# Binder edits against preprotein translocase subunit SecB

The target is preprotein translocase subunit SecB from Hydrogenothermaceae.

Target sequence: MKAKFSQLQLKDIQIKKIILEENLQGQNRFNINIDFDPVLIETEKGKFDGLLVKIKINDRARNVKLKVSTEILALFEFSKDLNEEKKARMLLYNGLSIIYGFLRGMIFQKCSYLPPKDRIIPSINLADLIEKTIESRINKIE

Starting minibinder sequence: MSAEEKFVQDLKEAANEVIAEIDKKYAGKEDSKKYKRLEKVYNYVAKKVEEAAENLPEYSVSDIVFLIMLVYGLEKAFKQYQ

Predicted structure:
Amino acid sequence: MKAKFSQLQLKDIQIKKIILEENLQGQNRFNINIDFDPVLIETEKGKFDGLLVKIKINDRARNVKLKVSTEILALFEFSKDLNEEKKARMLLYNGLSIIYGFLRGMIFQKCSYLPPKDRIIPSINLADLIEKTIESRINKIE
Amino acid sequence: MSAEEKFVQDLKEAANEVIAEIDKKYAGKEDSKKYKRLEKVYNYVAKKVEEAAENLPEYSVSDIVFLIMLVYGLEKAFKQYQ
């Protein structure tokens, strides 16, 4: 079967910050915290819609095999024939999935001293994350 | 009416439907802390939607995401108080 390209395309991805700690003697557990913001970024090639995502894995845990603190900026383009609601939904769900998958791949590569079972980052429930983020923002309205 | 104008108008109508239901549920209870919080959230959402309507077509997909999240958040806040 010939693959059809998505109407959302990743145009650029920048790791703004990454801190990675490994401890072979630690426990294999994952406490994953994600904060994200939709953004508009001005570049030499024009304005791009994107996501700024902060991901922390075990950032305050003790005696764990893996800690990650990272900030990732991703810029996207949309096909011309998408309506505004679909663009917004794709940016949130598909964009976050792309960024998280990129992080999982990067950690798997960089943590080569850990056996695979200890460096495969778990999948997450994006709908739950988005709902909790909305609730937090509403609670901050003054 | 452009597609962008229609979309923003649909958001405005969605938010207005929620506040109408809130007003019905809290009739005679407008002094409650829950009602005052819900009304404050609605006023913020309505202001942001109106600002978007006044600045068309200069908004981005990220602006649209923000507006959708606000309207959905208002709906969610109301449901949590039921």

Every structure and binding outcome below is a computed prediction, with no experiment behind it.

## Round 1: E4D + I68V + Y72F

Would E4D + I68V + Y72F make the starting binder better?

Prediction: Probably not; it looks worse, so the starting design remains the current lead. In that design, binder E4 lies against target E84, binder I68 against target E85, and binder Y72 hydrogen-bonds to target E131 while touching I134. The edits shorten two side chains and remove the tyrosine hydroxyl, which may loosen the fit. The variant has no reliable modelled placement, and no single edit can be blamed.

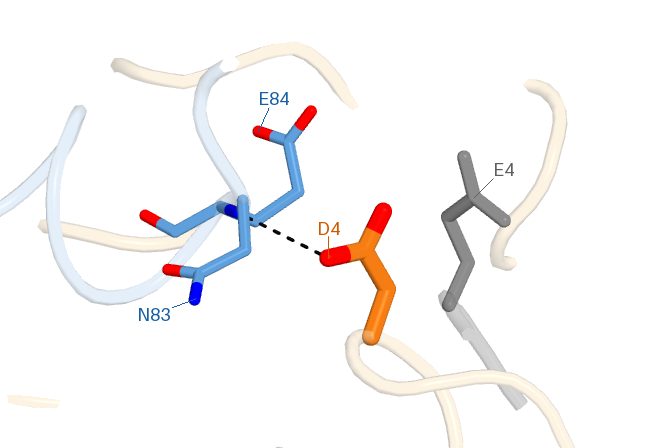
E4D is shown with the old side chain in gray, the new one in orange and target N83 and E84 in blue. These views use one predicted model apiece and draw its polar contacts as dashes; a bond that most other predictions lack is treated as absent in the text.

## Round 2: V65F

What does V65F do to target engagement?

Prediction: Probably much weaker engagement, and the current lead stays. Binder V65, on helix 3, nestles among target P38, A88 and L92. Phenylalanine is also hydrophobic, but its ring may be too large for this space. That is an inference, since the variant cannot be placed with confidence.

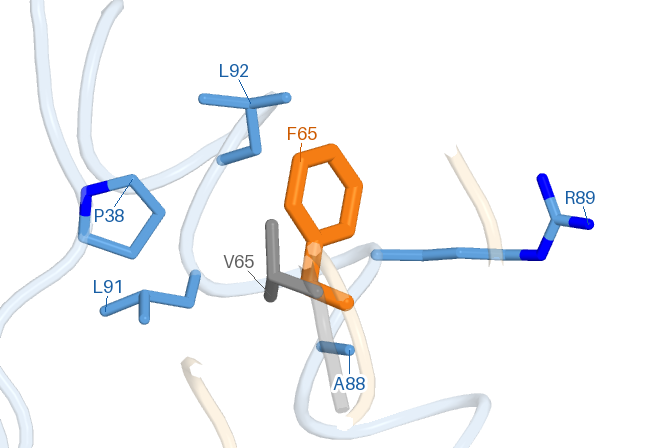
V65F is shown with target P38, A88, R89, L91 and L92.

## Round 3: F7A + R37A + I68L

Would the F7A + R37A + I68L variant outcompete the current lead for the target?

Prediction: No, plausibly it would lose, so it is set aside. In the current lead, binder F7 rests on target E84 and E85, and binder I68 also meets E85. Binder R37, on helix 2, hydrogen-bonds to the target backbone at I138, N139 and I141. Alanine can supply neither the ring's surface nor those bonds, while leucine shifts the branching at position 68. The new contacts are uncertain, as is each edit's share.

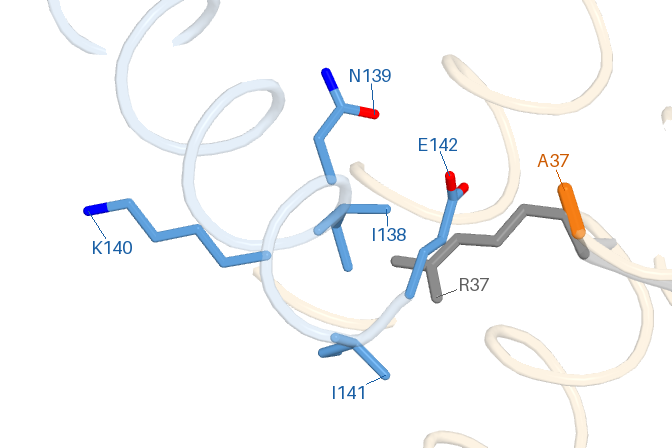
R37A is shown with target residues I138 through E142.

## Round 4: R37G + V61W + I64Y

Would R37G + V61W + I64Y improve the binder?

Prediction: Probably not; it looks far worse, and none of the edits is kept. Binder V61, at the start of helix 3, fits among target D49, F78, K87 and L91, with binder I64 against target E84. Large aromatic rings could crowd this region, while glycine removes the side chain through which binder R37 bonds to the target backbone. No dependable arrangement emerges to distinguish these explanations.

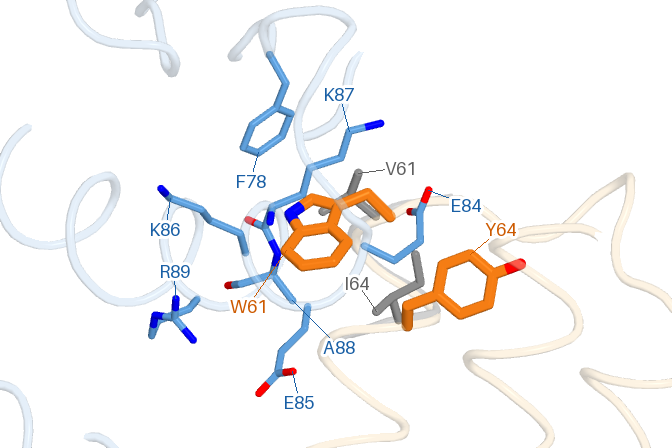
V61W and I64Y are overlaid on the earlier design's pose, near target F78 and E84 through R89.

## Round 5: V61S + I68V + M69R

How does V61S + I68V + M69R affect target engagement?

Prediction: Probably far weaker engagement, leaving the current lead in place. Serine replaces the well-surrounded binder V61 with a small polar group, and valine shortens binder I68 beside target E85. Binder M69 lies against target I134 and R137, so arginine there might be repelled by R137. Any of these could contribute, but the variant's position on the target is unresolved.

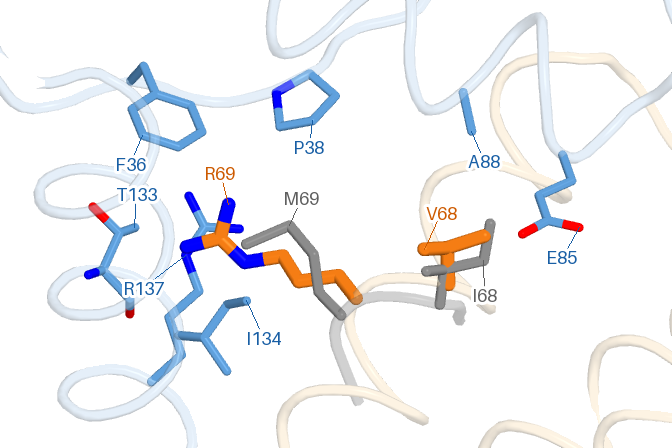
M69R and I68V are overlaid on the earlier design's pose, with target residues including F36, E85, I134 and R137.

## Round 6: K40G

Would the K40G variant beat the current lead to the target?

Prediction: No, plausibly it would lose, so lysine stays. Binder K40, on helix 2, leans against target E142. Glycine removes that side chain and tends to destabilize helices, so either lost contact or a looser helix could be responsible. The modelled complex is too uncertain to say which.

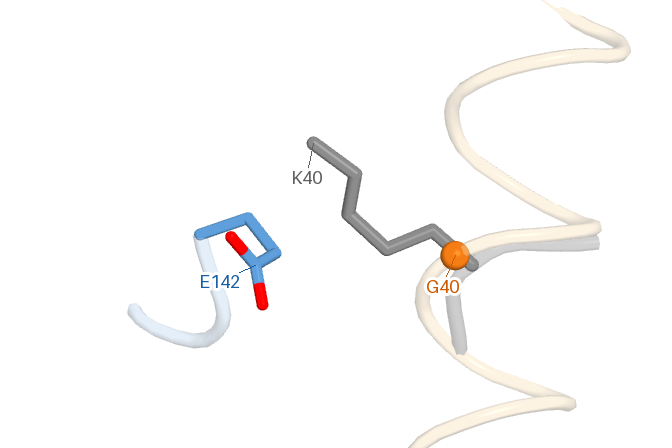
K40G is shown with target E142.

## Round 7: F66N

Would F66N make the binder better?

Prediction: Probably, yes, and by a large margin; this variant becomes the current lead. Binder F66, on helix 3, has no consistent target contact, whereas N66 settles against target P38. Nearby, binder S62 gains hydrogen bonds to target D49 and the V39 backbone, and binder V61 reaches target A88. Binder I64 and I68 lose their respective contacts with target E84 and E85. A reasonable inference is that removing the bulky ring lets helix 3 seat better against the target's strands.

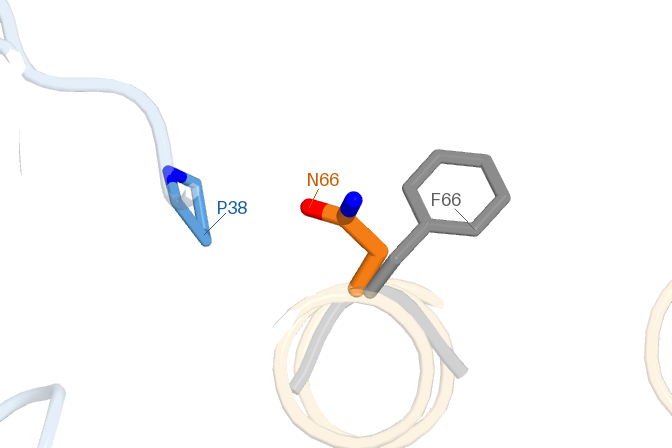
F66N is shown with target P38.

## Round 8: F7W

What is the consequence of F7W for target engagement?

Prediction: Probably no change in engagement, and the edit is not kept. On helix 1, binder F7 touches target E85, while W7 touches E84 instead. Binder I64 regains target E84 and binder E4 leaves it, but binder D10 approaches target E85. One pairing of negative charges thus replaces another, and the shifts may cancel.

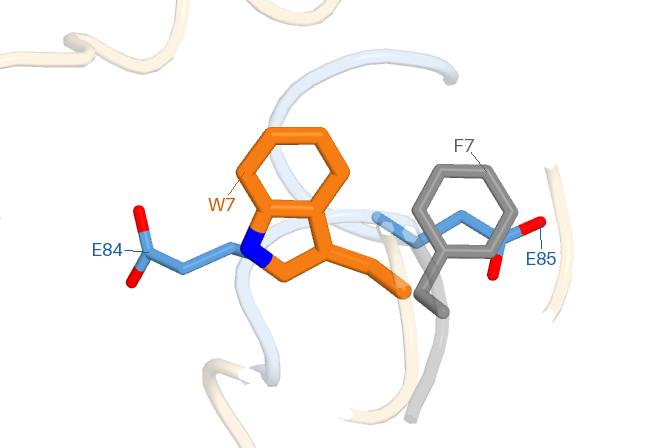
F7W is shown with target E84 and E85.

## Round 9: E4K + S62A + Y72E

Would the E4K + S62A + Y72E variant outcompete the current lead?

Prediction: Yes, plausibly it would, and all three edits carry forward. Binder K4 keeps the contact with target E84 without the like-charge pairing of E4. Binder E72 trades tyrosine's contact with target I134 for a salt bridge to target R89. Binder A62 loses serine's side-chain hydrogen bonds but still touches target P38 and V39 and keeps its backbone bond to D49, while binder S60 gains a hydrogen bond to target D49. Better charge matching may explain the gain, though no edit is tested alone.

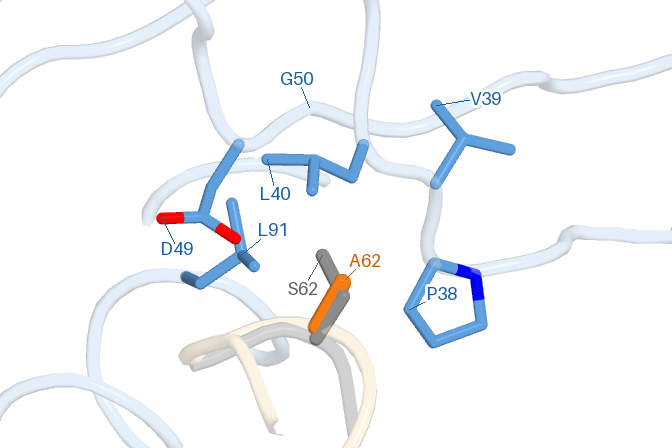
S62A is shown with target residues including P38, V39, L40 and D49.

## Round 10: Q80E

Would Q80E give a better binder?

Prediction: Probably not; it looks unchanged, so glutamine stays. Binder Q80, near the end of helix 3, hydrogen-bonds to target E135. Glutamate replaces that bond with neighboring negative charges. The contacts alone would suggest a penalty, so this position probably contributes little.

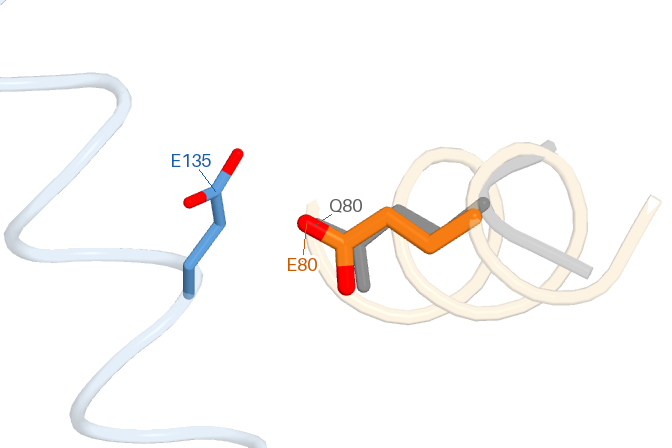
Q80E is shown with target E135.

## Round 11: R37K

What happens to target engagement with R37K?

Prediction: Probably no change, and the current lead keeps arginine. Binder R37 hydrogen-bonds to the target backbone at I138, N139 and I141. Lysine keeps the bonds to N139 and I141 and rests against N139, while binder M69 loses contact with target R137. Another long, positive hydrogen-bond donor appears to serve about equally well.

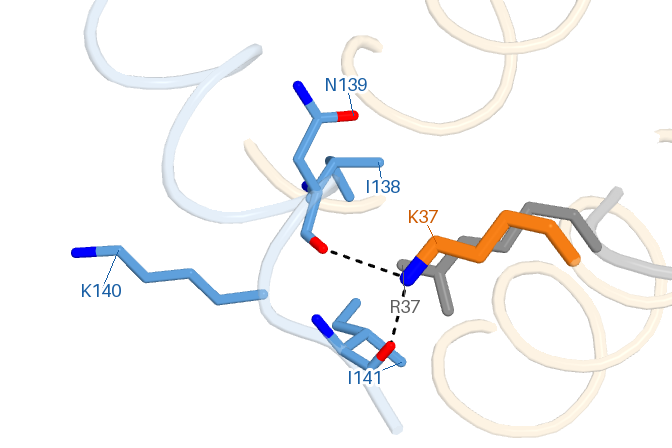
R37K is shown with target I138, N139, K140 and I141.

## Round 12: A3S

Would the A3S variant win against the current lead for the target?

Prediction: Yes, plausibly it would, and it becomes the current lead. Binder A3, early in helix 1, makes no lasting target contact. Serine touches target N83 and hydrogen-bonds to the backbone of target E84. The added hydroxyl seems to provide a small anchor, outweighing the lost contact between binder M69 and target L92.

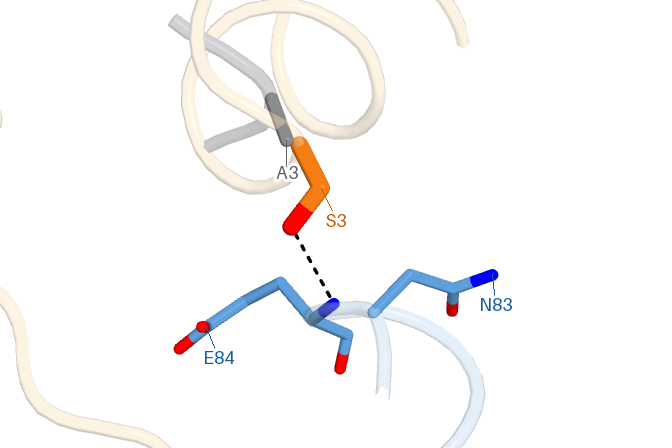
A3S is shown with target N83 and E84.

## Round 13: F7V

Would F7V make the binder better?

Prediction: Probably not; it looks unchanged, and phenylalanine stays. Binder F7 meets target E85, while V7 meets both E84 and E85. Elsewhere, binder D10 nears the like-charged target E85, binder I64 loses target E84, and binder M69 swaps target R137 for L92. Together with F7W, this suggests that position 7 accepts hydrophobic side chains of quite different sizes.

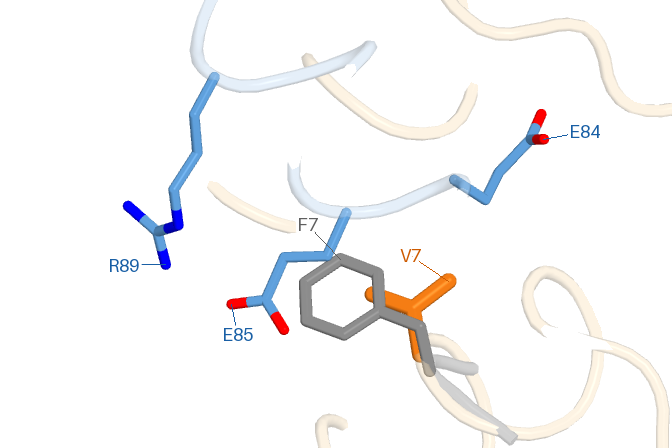
F7V is shown with target E84, E85 and R89.

## Round 14: F7W + K40R + E72R

What does F7W + K40R + E72R mean for target engagement?

Prediction: Probably much weaker engagement, so the current lead stands. Binder W7 still meets target E85, and binder R40 only grazes target I141 and E142, much as K40 grazes E142. Binder R72 gives up the salt bridge to target R89 for one to E131, plus contact with I134.

Binder N66 gains hydrogen bonds to target R137 and the P38 backbone, and binder K76 a salt bridge to target E135. However, binder S3 loses target N83 and E84, and binder I64 loses E84 too. The R89 bridge and serine anchor may matter more than the gains, although the edits' effects cannot be separated.

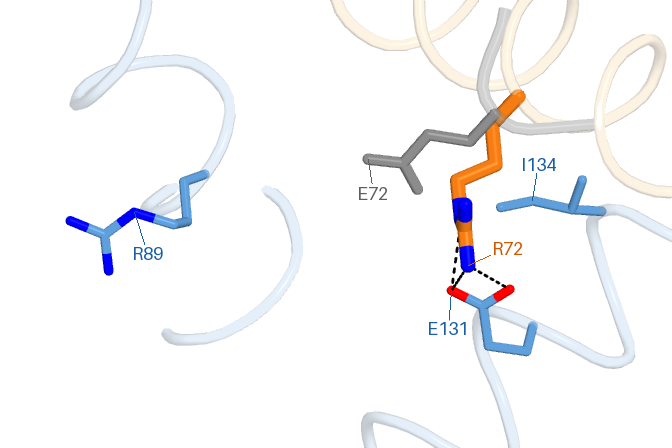
E72R is shown with target R89, E131 and I134.

## Round 15: F7L + R37N + V61M

Would the F7L + R37N + V61M variant outcompete the current lead?

Prediction: No, plausibly it would lose, and it is dropped. Binder L7 touches target E84 as well as E85, but the shorter binder N37 loses arginine's bonds to the target backbone. Binder M61 gains target E84 while giving up F78, L91 and the backbone bond to D49. Binder S60 and A62 also lose their bonds to target D49, binder I64 leaves target E84, and binder M69 regains target L92. Given the tolerance at position 7, the other two edits are the likelier causes, though neither is isolated.

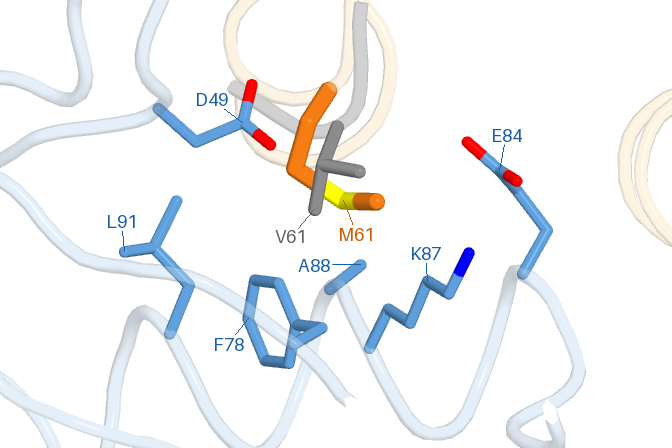
V61M is shown with target D49, F78, E84, K87, A88 and L91.

## Round 16: Q80Y

Would Q80Y improve the binder?

Prediction: Probably not; it looks unchanged and is not adopted. In the current lead, binder Q80 only brushes target E135, and tyrosine finds no stable partner. An aromatic ring apparently adds little at this edge of the interface.

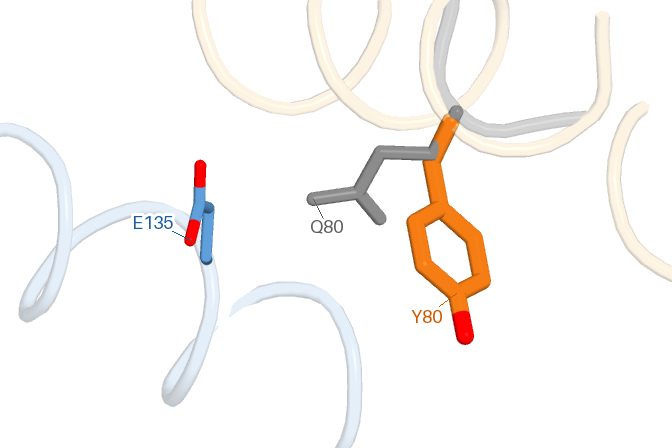
Q80Y is shown with target E135.

## Round 17: Q80E

How does Q80E affect target engagement now that the binder carries A3S?

Prediction: Probably no change in engagement, so the current lead is retained. The faint contact between binder Q80 and target E135 gives way to no persistent contact for E80. As before, the helix end seems loosely enough involved to tolerate a negative charge.

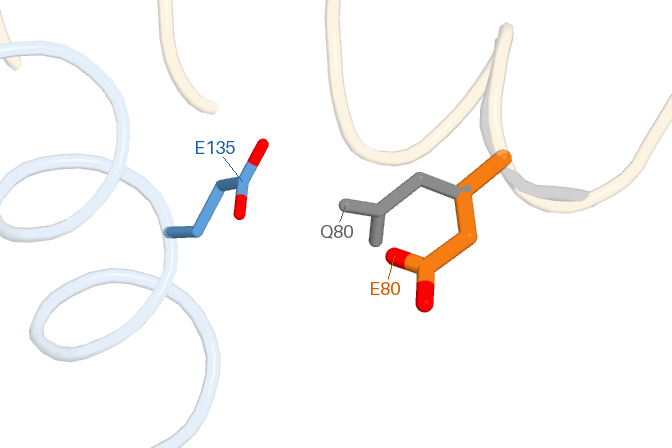
Q80E is shown beside target E135.

## The resulting design

The best design overall is the round 12 variant, carrying A3S + E4K + S62A + F66N + Y72E. Its predicted binding is far better than that of the start, and its interface is modelled with confidence.

Final sequence: MSSKEKFVQDLKEAANEVIAEIDKKYAGKEDSKKYKRLEKVYNYVAKKVEEAAENLPEYSVADIVNLIMLVEGLEKAFKQYQ

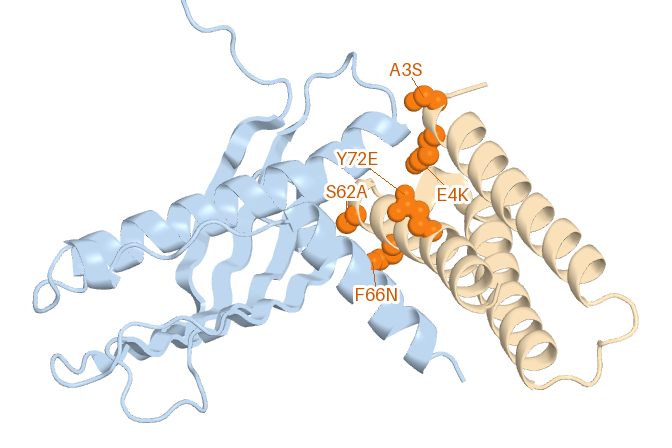
The whole final complex is shown with the target in pale blue, the binder in pale orange and side chains that differ from the start as orange spheres.

## What this target wants from a binder

The predictions favor compact side chains where binder helix 3 meets target P38, D49, F78, A88, L91 and L92: valines at 61 and 65, a small residue at 62, and asparagine rather than phenylalanine at 66. Binder S60 and the backbone at 61 and 62 supply hydrogen bonds to target D49, while binder I64, I68 and M69 extend the hydrophobic face.

Around this core, they favor serine at binder position 3 and arginine or lysine at 37, each bonding to the target backbone. Complementary charges also appear useful, with binder K4 beside target E84 and binder E72 paired with target R89, though that evidence comes from combined edits. Binder positions 7 and 80 tolerate every single edit tried there.

The predictions disfavor phenylalanine at binder positions 65 and 66 and glycine at 40. Less certainly, because the edits come in groups, they disfavor bulky or polar replacements at 61, short side chains at 37, and arginine at 69 or 72.